Side-chain replacements in an antibody Fv against a DUF3006 protein

The target was a DUF3006 domain-containing protein from Eubacteriales: MRYKVKRIMEPDYGCEERPENYVDMDKIILCDENGSELCIEVADEELYEKEINVGDLVTLDPGNVIRKAEVREENIENKV

The starting Fv, with heavy (HC) and light (LC) chains each numbered sequentially: VH: QVQLQQSGAELVRPGTSVKISCKASGYTFTSSFIGWVKQRPGHGLEWIGDIYPYNGDTNYNEKFKGKATLTADTSSSTAYMQLSSLTSEDSAVYFCATEHGYFEYWGQGTTLTVSS VL: DIQMTQSSSSFSVSLGDRTTITCKASEDVRKYVAWFQQKPGNAPRLLISGASKLQTGVPSRFSGSGSGKDYTLSITSLQTEDVATYYCQQYRKNKVTFGGGTKLEIK

A model of the two together, with the target as the first chain:
């Protein structure tokens, strides 16, 4: 199932200092093609490494492992 | 083809409120955020906020909290922005646009003039 | 909030020249940058998303590049129709900020 990334929310630290070894986790709101929403947490660095941001299409593997979806595989050549 | 049709120009007095509409067509209204942008004459673009019509969730620039209120009516595929307690500083062109992080399809703009 | 700075408010350039417009972010925006063209009386037009992805219908003389905090819009072989104001936008995560704009003028 493919999802659109609707929002990415950073953790709110306010005025607090982050621990040096803390991993920044973002809350991601995903919306499927039926309009259903899913909220997951993903490391900020994982989103960057996989080039995932608001507006991208993604898929989830088991365990909520996010991957950027291939966008342009509408194959019109298969029409008969 | 995606189209955002905004309501017409407004001439209003200070201290009043105005509601600008943005009617969407050519896509599923609930599938895209609608962002709102202010542009004063000789000034740049200023993000006001956005709304997700699927559930009505909003996100505002702090400068516009208390000034702007964003709503959406899914039955009419129309987003609205209400501006309250108007002053001459609110005189501007206001745009709505579909938003996927970046702004893709823009309305034509609505000119608001606040004059005594 | 992330600030986007376009240090030049205007350029005067000659037809046919190459020009670049720069935008500096106050923090790493990870290539989540869009560029817009706006002519007087019109809505902005999306040119580039993702720092470098040219939008459909935009002439190939436009290009974008950059990473981290530093981004550029390049126009090769400047045409008369390229006279406009150009804005950058960051869209990393869910808060949007625009640059102040850079107006291109013809010498």
């Amino acid at each position: 199932m493919r999802y659109k990334v609707k929002r990415i929310m950073e953790p709110d630290y306010g005025c607090e200092e982050r621990p040096e070894n803390y991993v920044d986790m973002d809350k991601i709101i995903l919306c499927d093609e039926n309009g259903s929403e899913l909220c997951i947490e993903v490391a900020d660095e994982e989103l960057y490494e996989k080039e995932i941001n608001v507006g991208d299409l993604v898929t989830l593997d088991p365990g909520n492992v996010i991957r950027k979806a291939e966008v342009r595989e509408e194959n019109i050549e298969n029409k008969v | 083809q995606v189209q955002l049709q905004q309501s017409g120009a407004e001439l209003v007095r200070p201290g009043t409120s105005v509601k600008i509409s943005c009617k969407a067509s050519g896509y599923t209204f609930t599938s895209s955020f609608i962002g709102w942008v202010k542009q004063r004459p000789g000034h740049g673009l200023e993000w006001i906020g956005d709304i997700y019509p699927y559930n009505g969730d909003t996100n505002y620039n702090e400068k516009f909290k208390g000034k702007a209120t964003l709503t959406a009516d899914t039955s009419s595929s129309t987003a609205y922005m209400q501006l309250s307690s108007l002053t001459s500083e609110d005189s501007a062109v206001y745009f709505c646009a579909t938003e996927h992080g970046y702004f893709e399809y823009w309305g034509q703009g609505t000119t608001l003039t606040v004059s005594s | 909030d992330i600030q986007m700075t376009q240090s030049s408010s205007s350029f005067s350039v000659s037809l046919g020249d190459r020009t670049t417009i720069t935008c500096k972010a106050s923090e790493d925006v990870r290539k989540y940058v869009a560029w817009f063209q706006q002519k007087p009386g019109n809505a902005p037009r999306l040119l580039i998303s993702g720092a470098s992805k040219l939008q459909t219908g935009v002439p190939s003389r436009f290009s974008g590049s950059g990473s981290g905090k530093d981004y550029t819009l390049s126009i090769t072989s400047l045409q008369t129709e390229d006279v406009a104001t150009y804005y950058c936008q960051q869209y990393r995560k869910n808060k949007v900020t625009f640059g102040g704009g850079t107006k291109l003028e013809i010498k």

All structures and outcomes here were computed, and none was confirmed by experiment.

The first candidate changed LC Arg30 to Asp. The arginine had formed salt bridges with target Asp44 and Glu45 and rested against target Tyr48. The replacement was predicted to destabilize the complex. No reliable pose emerged, plausibly because the new carboxylate was repelled by the two acids.

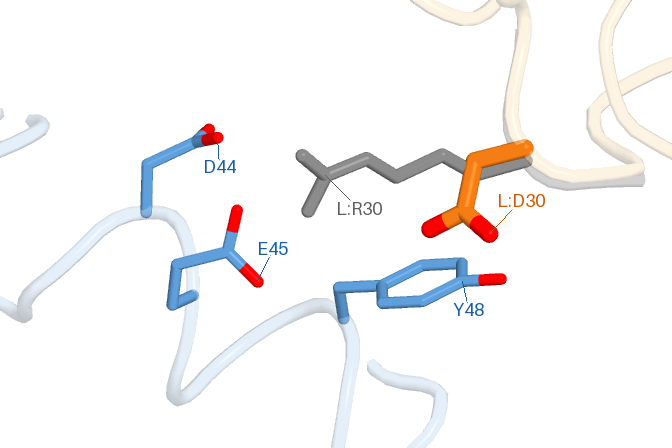
LC Arg30 to Asp, overlaid on the earlier pose near target Asp44, Glu45 and Tyr48, with the old side chain gray, the new one orange and the target blue. In every panel, a dashed line is a polar contact in that particular model; the text goes by what most predictions agree on, which may be fewer bonds.

Next came HC His100 to Asp with LC Tyr32 to Phe. The histidine had grazed target Val54, while the tyrosine hydrogen-bonded to the target's Ile52 backbone and lay against Asn53. In silico, the pair left affinity about where it was. HC Asp100 formed a salt bridge with target Lys6, and LC Phe32 touched target Ile8 and Asn53 without the hydrogen bond, so gains and losses may have cancelled.

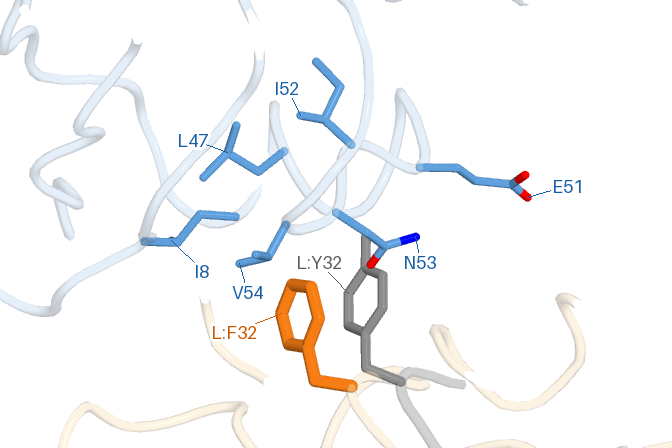
LC Tyr32 to Phe, near target Ile8, Ile52 and Asn53.

LC Tyr32 to Trp then replaced that same tyrosine on its own. This variant was predicted to bind about as well as the incumbent, still the starting design. The indole kept only the packing on target Asn53, suggesting that the hydroxyl's hydrogen bond was dispensable.

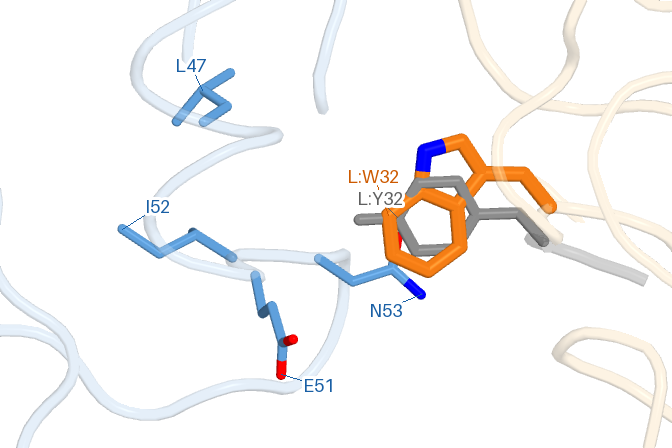
LC Tyr32 to Trp, beside target Ile52 and Asn53.

Another candidate combined LC Tyr32 to Trp with HC Ser32 to Tyr, at a serine that only brushed target Lys6. It performed on a par with the incumbent in the prediction. In a shifted pose, the tryptophan touched target Ile8 and hydrogen-bonded to Asn53, while HC Tyr32 still hardly reached the lysine. Extra aromatic bulk apparently offered little.

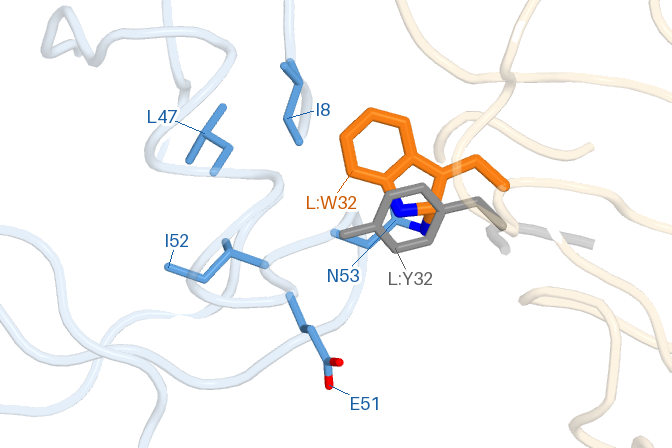
LC Tyr32 to Trp, near target Ile8 and Asn53.

HC Tyr52 to Val and HC Tyr54 to Phe together replaced two rings lying against target Glu37. The computed verdict was impaired binding, and no pose could be trusted. Removing both hydroxyls and one ring may have left the glutamate in poorly matched surroundings, though neither replacement was tested alone.

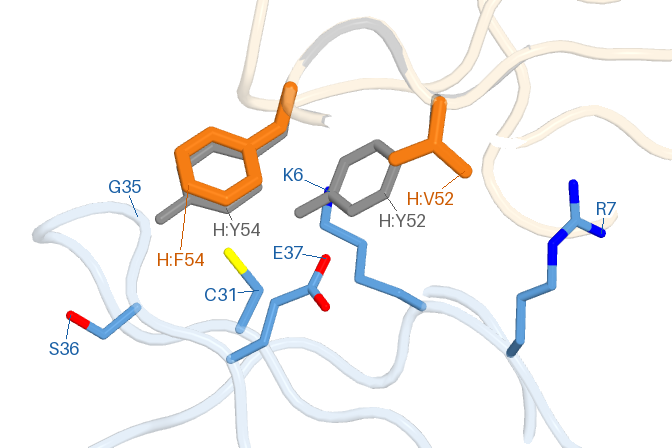
HC Tyr52 to Val and HC Tyr54 to Phe, overlaid on the earlier pose near target Lys6 and Glu37.

LC Arg92 to Lys altered a salt-bridge partner of target Asp44. The prediction classed it as affinity-neutral. The lysine made no lasting contact, so that bridge seemed to contribute little.

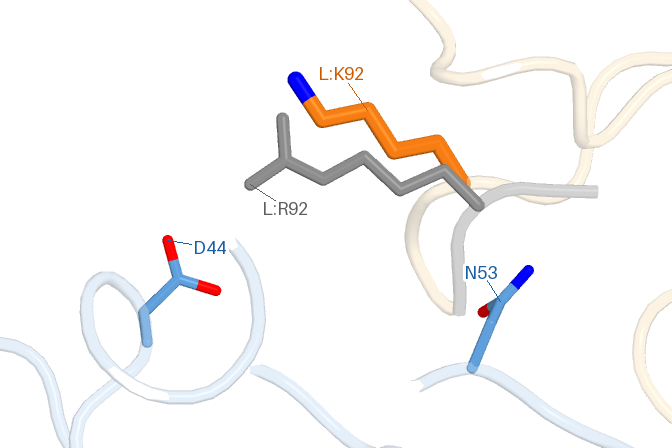
LC Arg92 to Lys, with target Asp44 and Asn53.

HC Tyr54 to Arg and LC Tyr32 to Arg replaced the tyrosines at target Glu37 and at target Ile52 and Asn53, respectively. The pair was predicted to stabilize the complex greatly, and this candidate became the incumbent. The pose shifted, and HC Arg54 formed a salt bridge with target Glu37 despite the like charge of nearby Lys6. LC Arg32 bridged target Asp26 and Asp44 and packed against Ile8, while HC Tyr52 gained a hydrogen bond to target Lys6. Matching two acidic sites with positive charge likely helped, but the credit could not be divided.

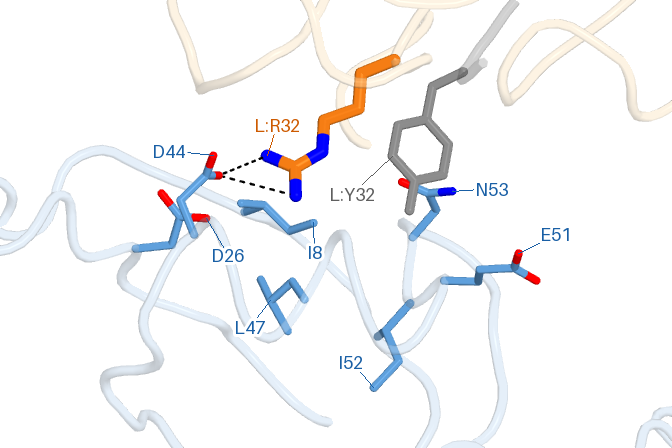
LC Tyr32 to Arg, among target Ile8, Asp26 and Asp44.

On that background, HC Ser32 to Leu, at a position without stable contacts, was paired with LC Arg32 to Phe, at the partner of those two aspartates. In silico, affinity fell sharply. The leucine found no partner, the phenylalanine touched only target Asn53, and HC Tyr102 left target Val54 as the pose moved. The lost salt bridges were a likely cause, though the leucine may have contributed.

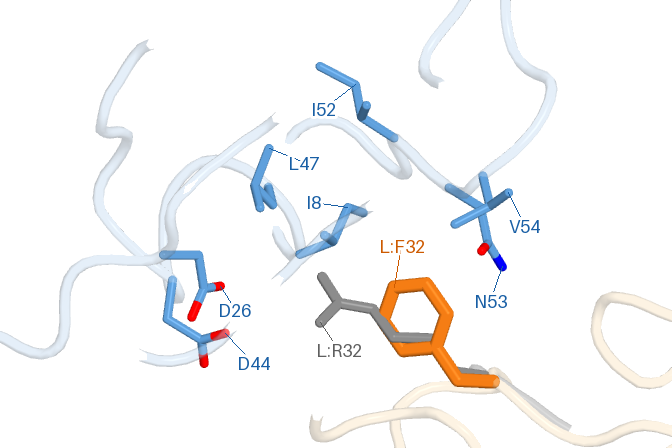
LC Arg32 to Phe, near target Asp26, Asp44 and Asn53.

HC Tyr27 to Ile and HC Arg54 to Leu changed a residue with no regular target contact and the arginine paired with target Glu37. This variant was predicted to bind worse than the incumbent. The isoleucine made no contact, and the leucine merely skimmed target Cys31 and Gly35. The shifted pose also lost the links from HC Tyr52 to target Lys6 and from HC Glu99 to target Arg7. Leucine's inability to pair with an acid could explain this, but so might the change at HC position 27.

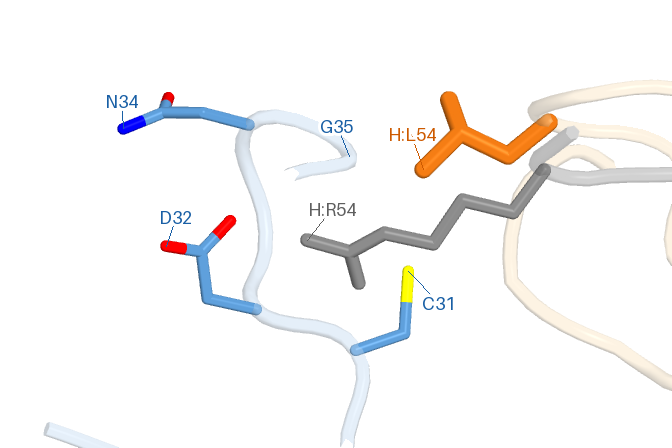
HC Arg54 to Leu, with the old binder overlaid on the new pose near target Cys31 and Gly35.

LC Tyr91 to Phe removed the hydroxyl from a ring with no consistent target contact. Its modelled performance matched the incumbent's. The phenylalanine reached target Val54 in a shifted pose, while contacts elsewhere came and went, apparently evening out.

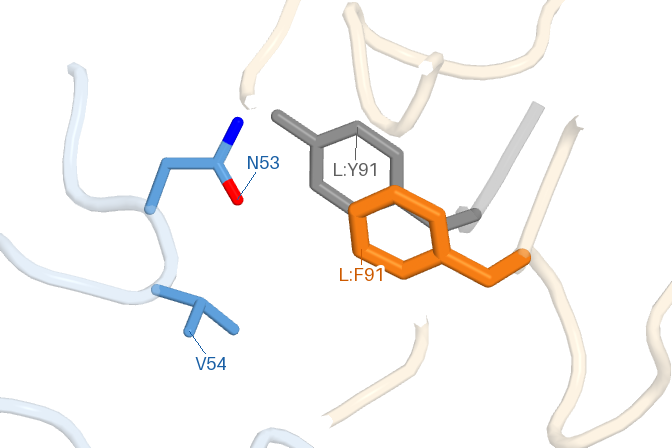
LC Tyr91 to Phe, beside target Asn53 and Val54.

HC Tyr52 to Asn accompanied LC Arg32 to Phe. The tyrosine had hydrogen-bonded to target Lys6 and Glu37 and packed against the latter, while the arginine bridged target Asp26 and Asp44. The predicted verdict was impairment. In an altered pose, the asparagine kept both hydrogen bonds without the packing, and the phenylalanine touched target Ile8 and Asn53 without any salt bridge. Both candidates that removed this arginine had fared worse, which suggested it mattered without isolating its effect.

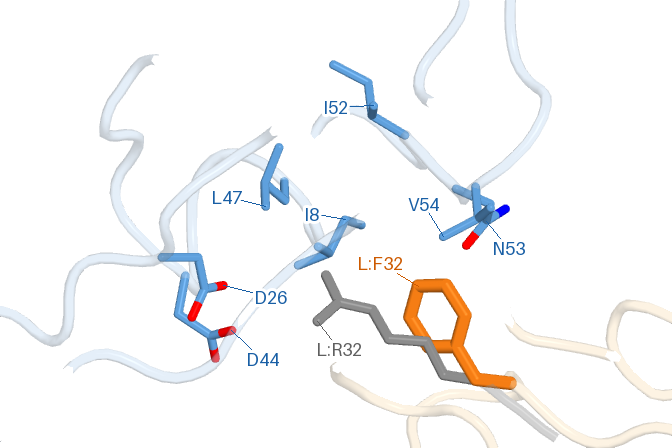
LC Arg32 to Phe, near target Ile8, Asp26, Asp44 and Asn53.

HC Glu99 to Asp shortened an acid paired with target Arg7. It came out as affinity-neutral in the model. The salt bridge survived, so charge probably counted for more than reach.

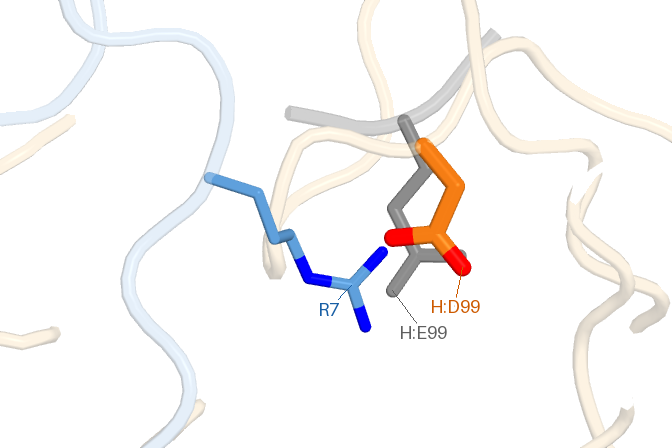
HC Glu99 to Asp, with target Arg7.

HC Tyr102 to Arg replaced a ring resting on target Val54. The complex was predicted to become less stable. The pose moved and the arginine found no lasting partner, perhaps because a charged group suited that nonpolar spot poorly.

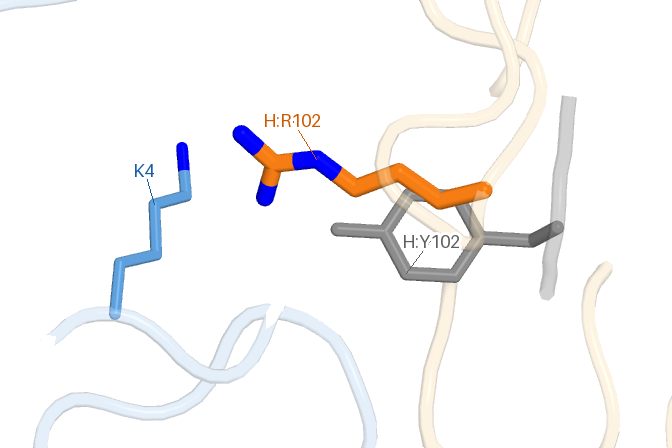
HC Tyr102 to Arg, with the old binder overlaid on the new pose near target Lys4.

HC Tyr27 to Asp revisited a position with no stable hold on the target. In silico, it lowered affinity. The aspartate made no lasting contact either, so the interface offered no explanation, although the ring may have supported its own loop.

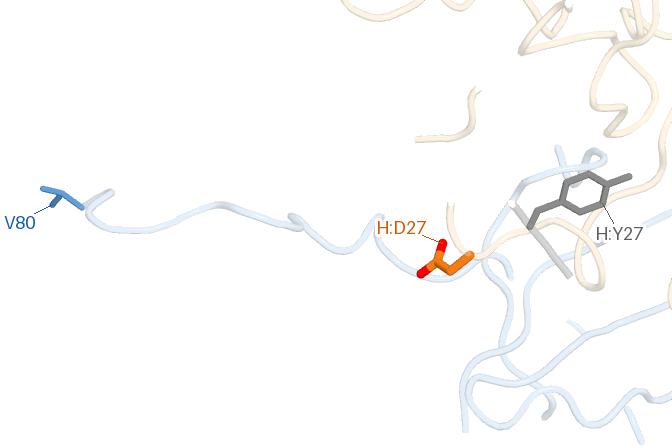
HC Tyr27 to Asp, with target Val80.

HC Gly101 to Glu added a side chain where the binder had only grazed target Arg7. The variant was predicted to bind less well than the incumbent. The glutamate pressed against target Arg7, Ile8 and Val54 and hydrogen-bonded to the Ile8 backbone, while the pose shifted and LC Lys93 lost its bridge to target Glu10. Placing a carboxylate among nonpolar groups without a salt bridge may have cost more than the contacts returned.

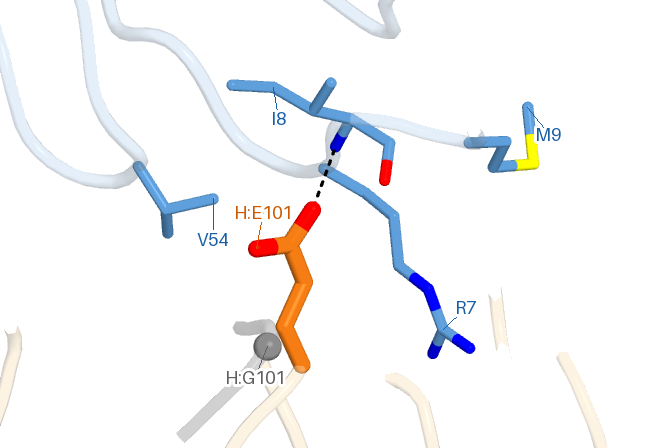
HC Gly101 to Glu, among target Arg7, Ile8 and Val54.

LC Arg30 to Asn replaced the arginine that bridged target Asp44 and Glu45 and leaned on Tyr48. In the prediction it outperformed the incumbent and took its place. The asparagine kept only the Tyr48 contact, but the pose shifted so that LC Asp28 packed against and hydrogen-bonded to that tyrosine. LC Arg32 gave up target Asp44 and Ile8 and gained a hydrogen bond to the Ile52 backbone, and HC Tyr102 left target Val54. A small neutral amide may have allowed this fit without the repulsion suspected for aspartate on the starting background.

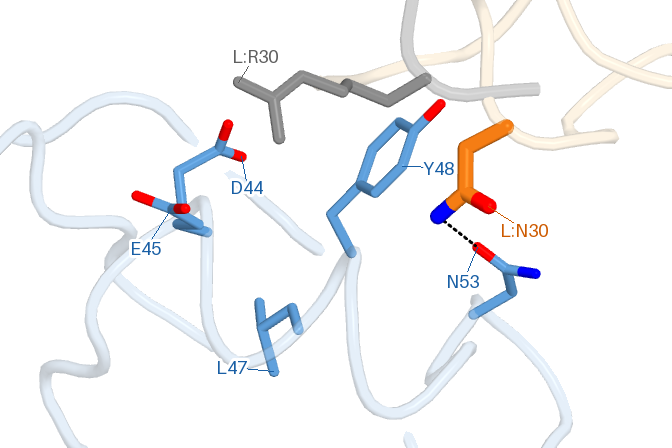
LC Arg30 to Asn, near target Asp44, Glu45 and Tyr48.

HC Ser31 to Gly trimmed a residue whose backbone hydrogen-bonded to target Lys6. The computed verdict was essentially no change. Glycine kept the bond, which needed no side chain.

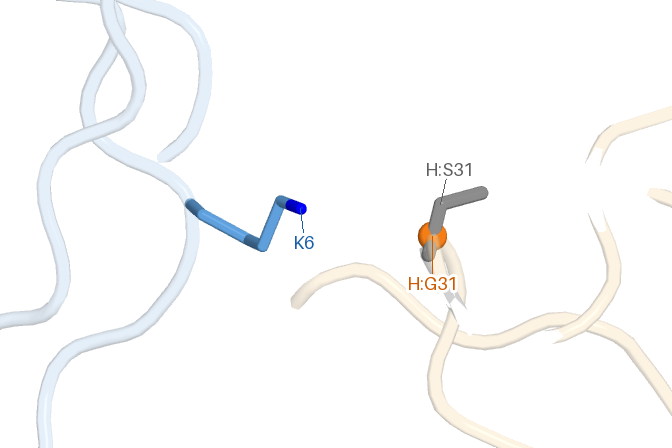
HC Ser31 to Gly, beside target Lys6.

The best design carried HC Tyr54 to Arg, LC Tyr32 to Arg and LC Arg30 to Asn. It was predicted to bind far better than the start, with moderate confidence in its interface.

Its sequence was: VH: QVQLQQSGAELVRPGTSVKISCKASGYTFTSSFIGWVKQRPGHGLEWIGDIYPRNGDTNYNEKFKGKATLTADTSSSTAYMQLSSLTSEDSAVYFCATEHGYFEYWGQGTTLTVSS VL: DIQMTQSSSSFSVSLGDRTTITCKASEDVNKRVAWFQQKPGNAPRLLISGASKLQTGVPSRFSGSGSGKDYTLSITSLQTEDVATYYCQQYRKNKVTFGGGTKLEIK

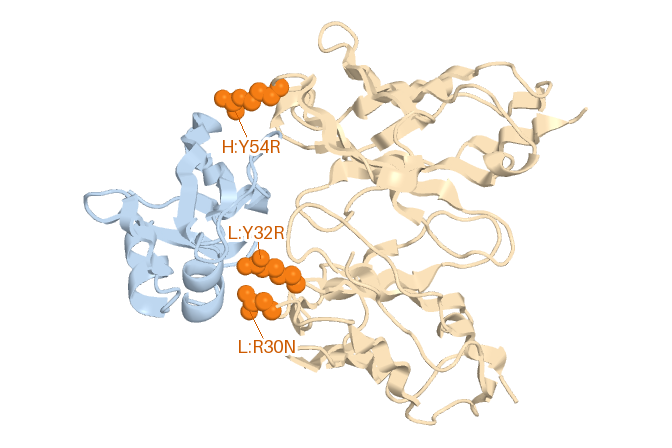
The final complex, with the target pale blue, the binder pale orange and the changed side chains as orange spheres.

Overall, the predictions favored a heavy chain that matched the charges on the target's strands: acids at HC 50 and 99 for target Arg7, HC Phe33 against target Arg7 and Ile29, HC Tyr52 spanning target Lys6 and Glu37, and HC Arg54 paired with that glutamate. On the light chain they favored a neutral amide at position 30 beside LC Asp28, both on target Tyr48, and arginine at position 32, which ended up hydrogen-bonded to target Ile52 and Asn53. The two new arginines were supported only as a pair. LC Arg92 and Lys93 met target Asp44 and Asp26, and LC Asn94 lay along target Ile8 to Glu10.

The predictions disfavored aspartate at LC 30 or HC 27, glutamate at HC 101, arginine at HC 102, and combinations that put nonpolar side chains in place of HC Tyr52 or either new arginine. Extra contacts alone were no guarantee of better predicted binding, and not every salt bridge was worth keeping.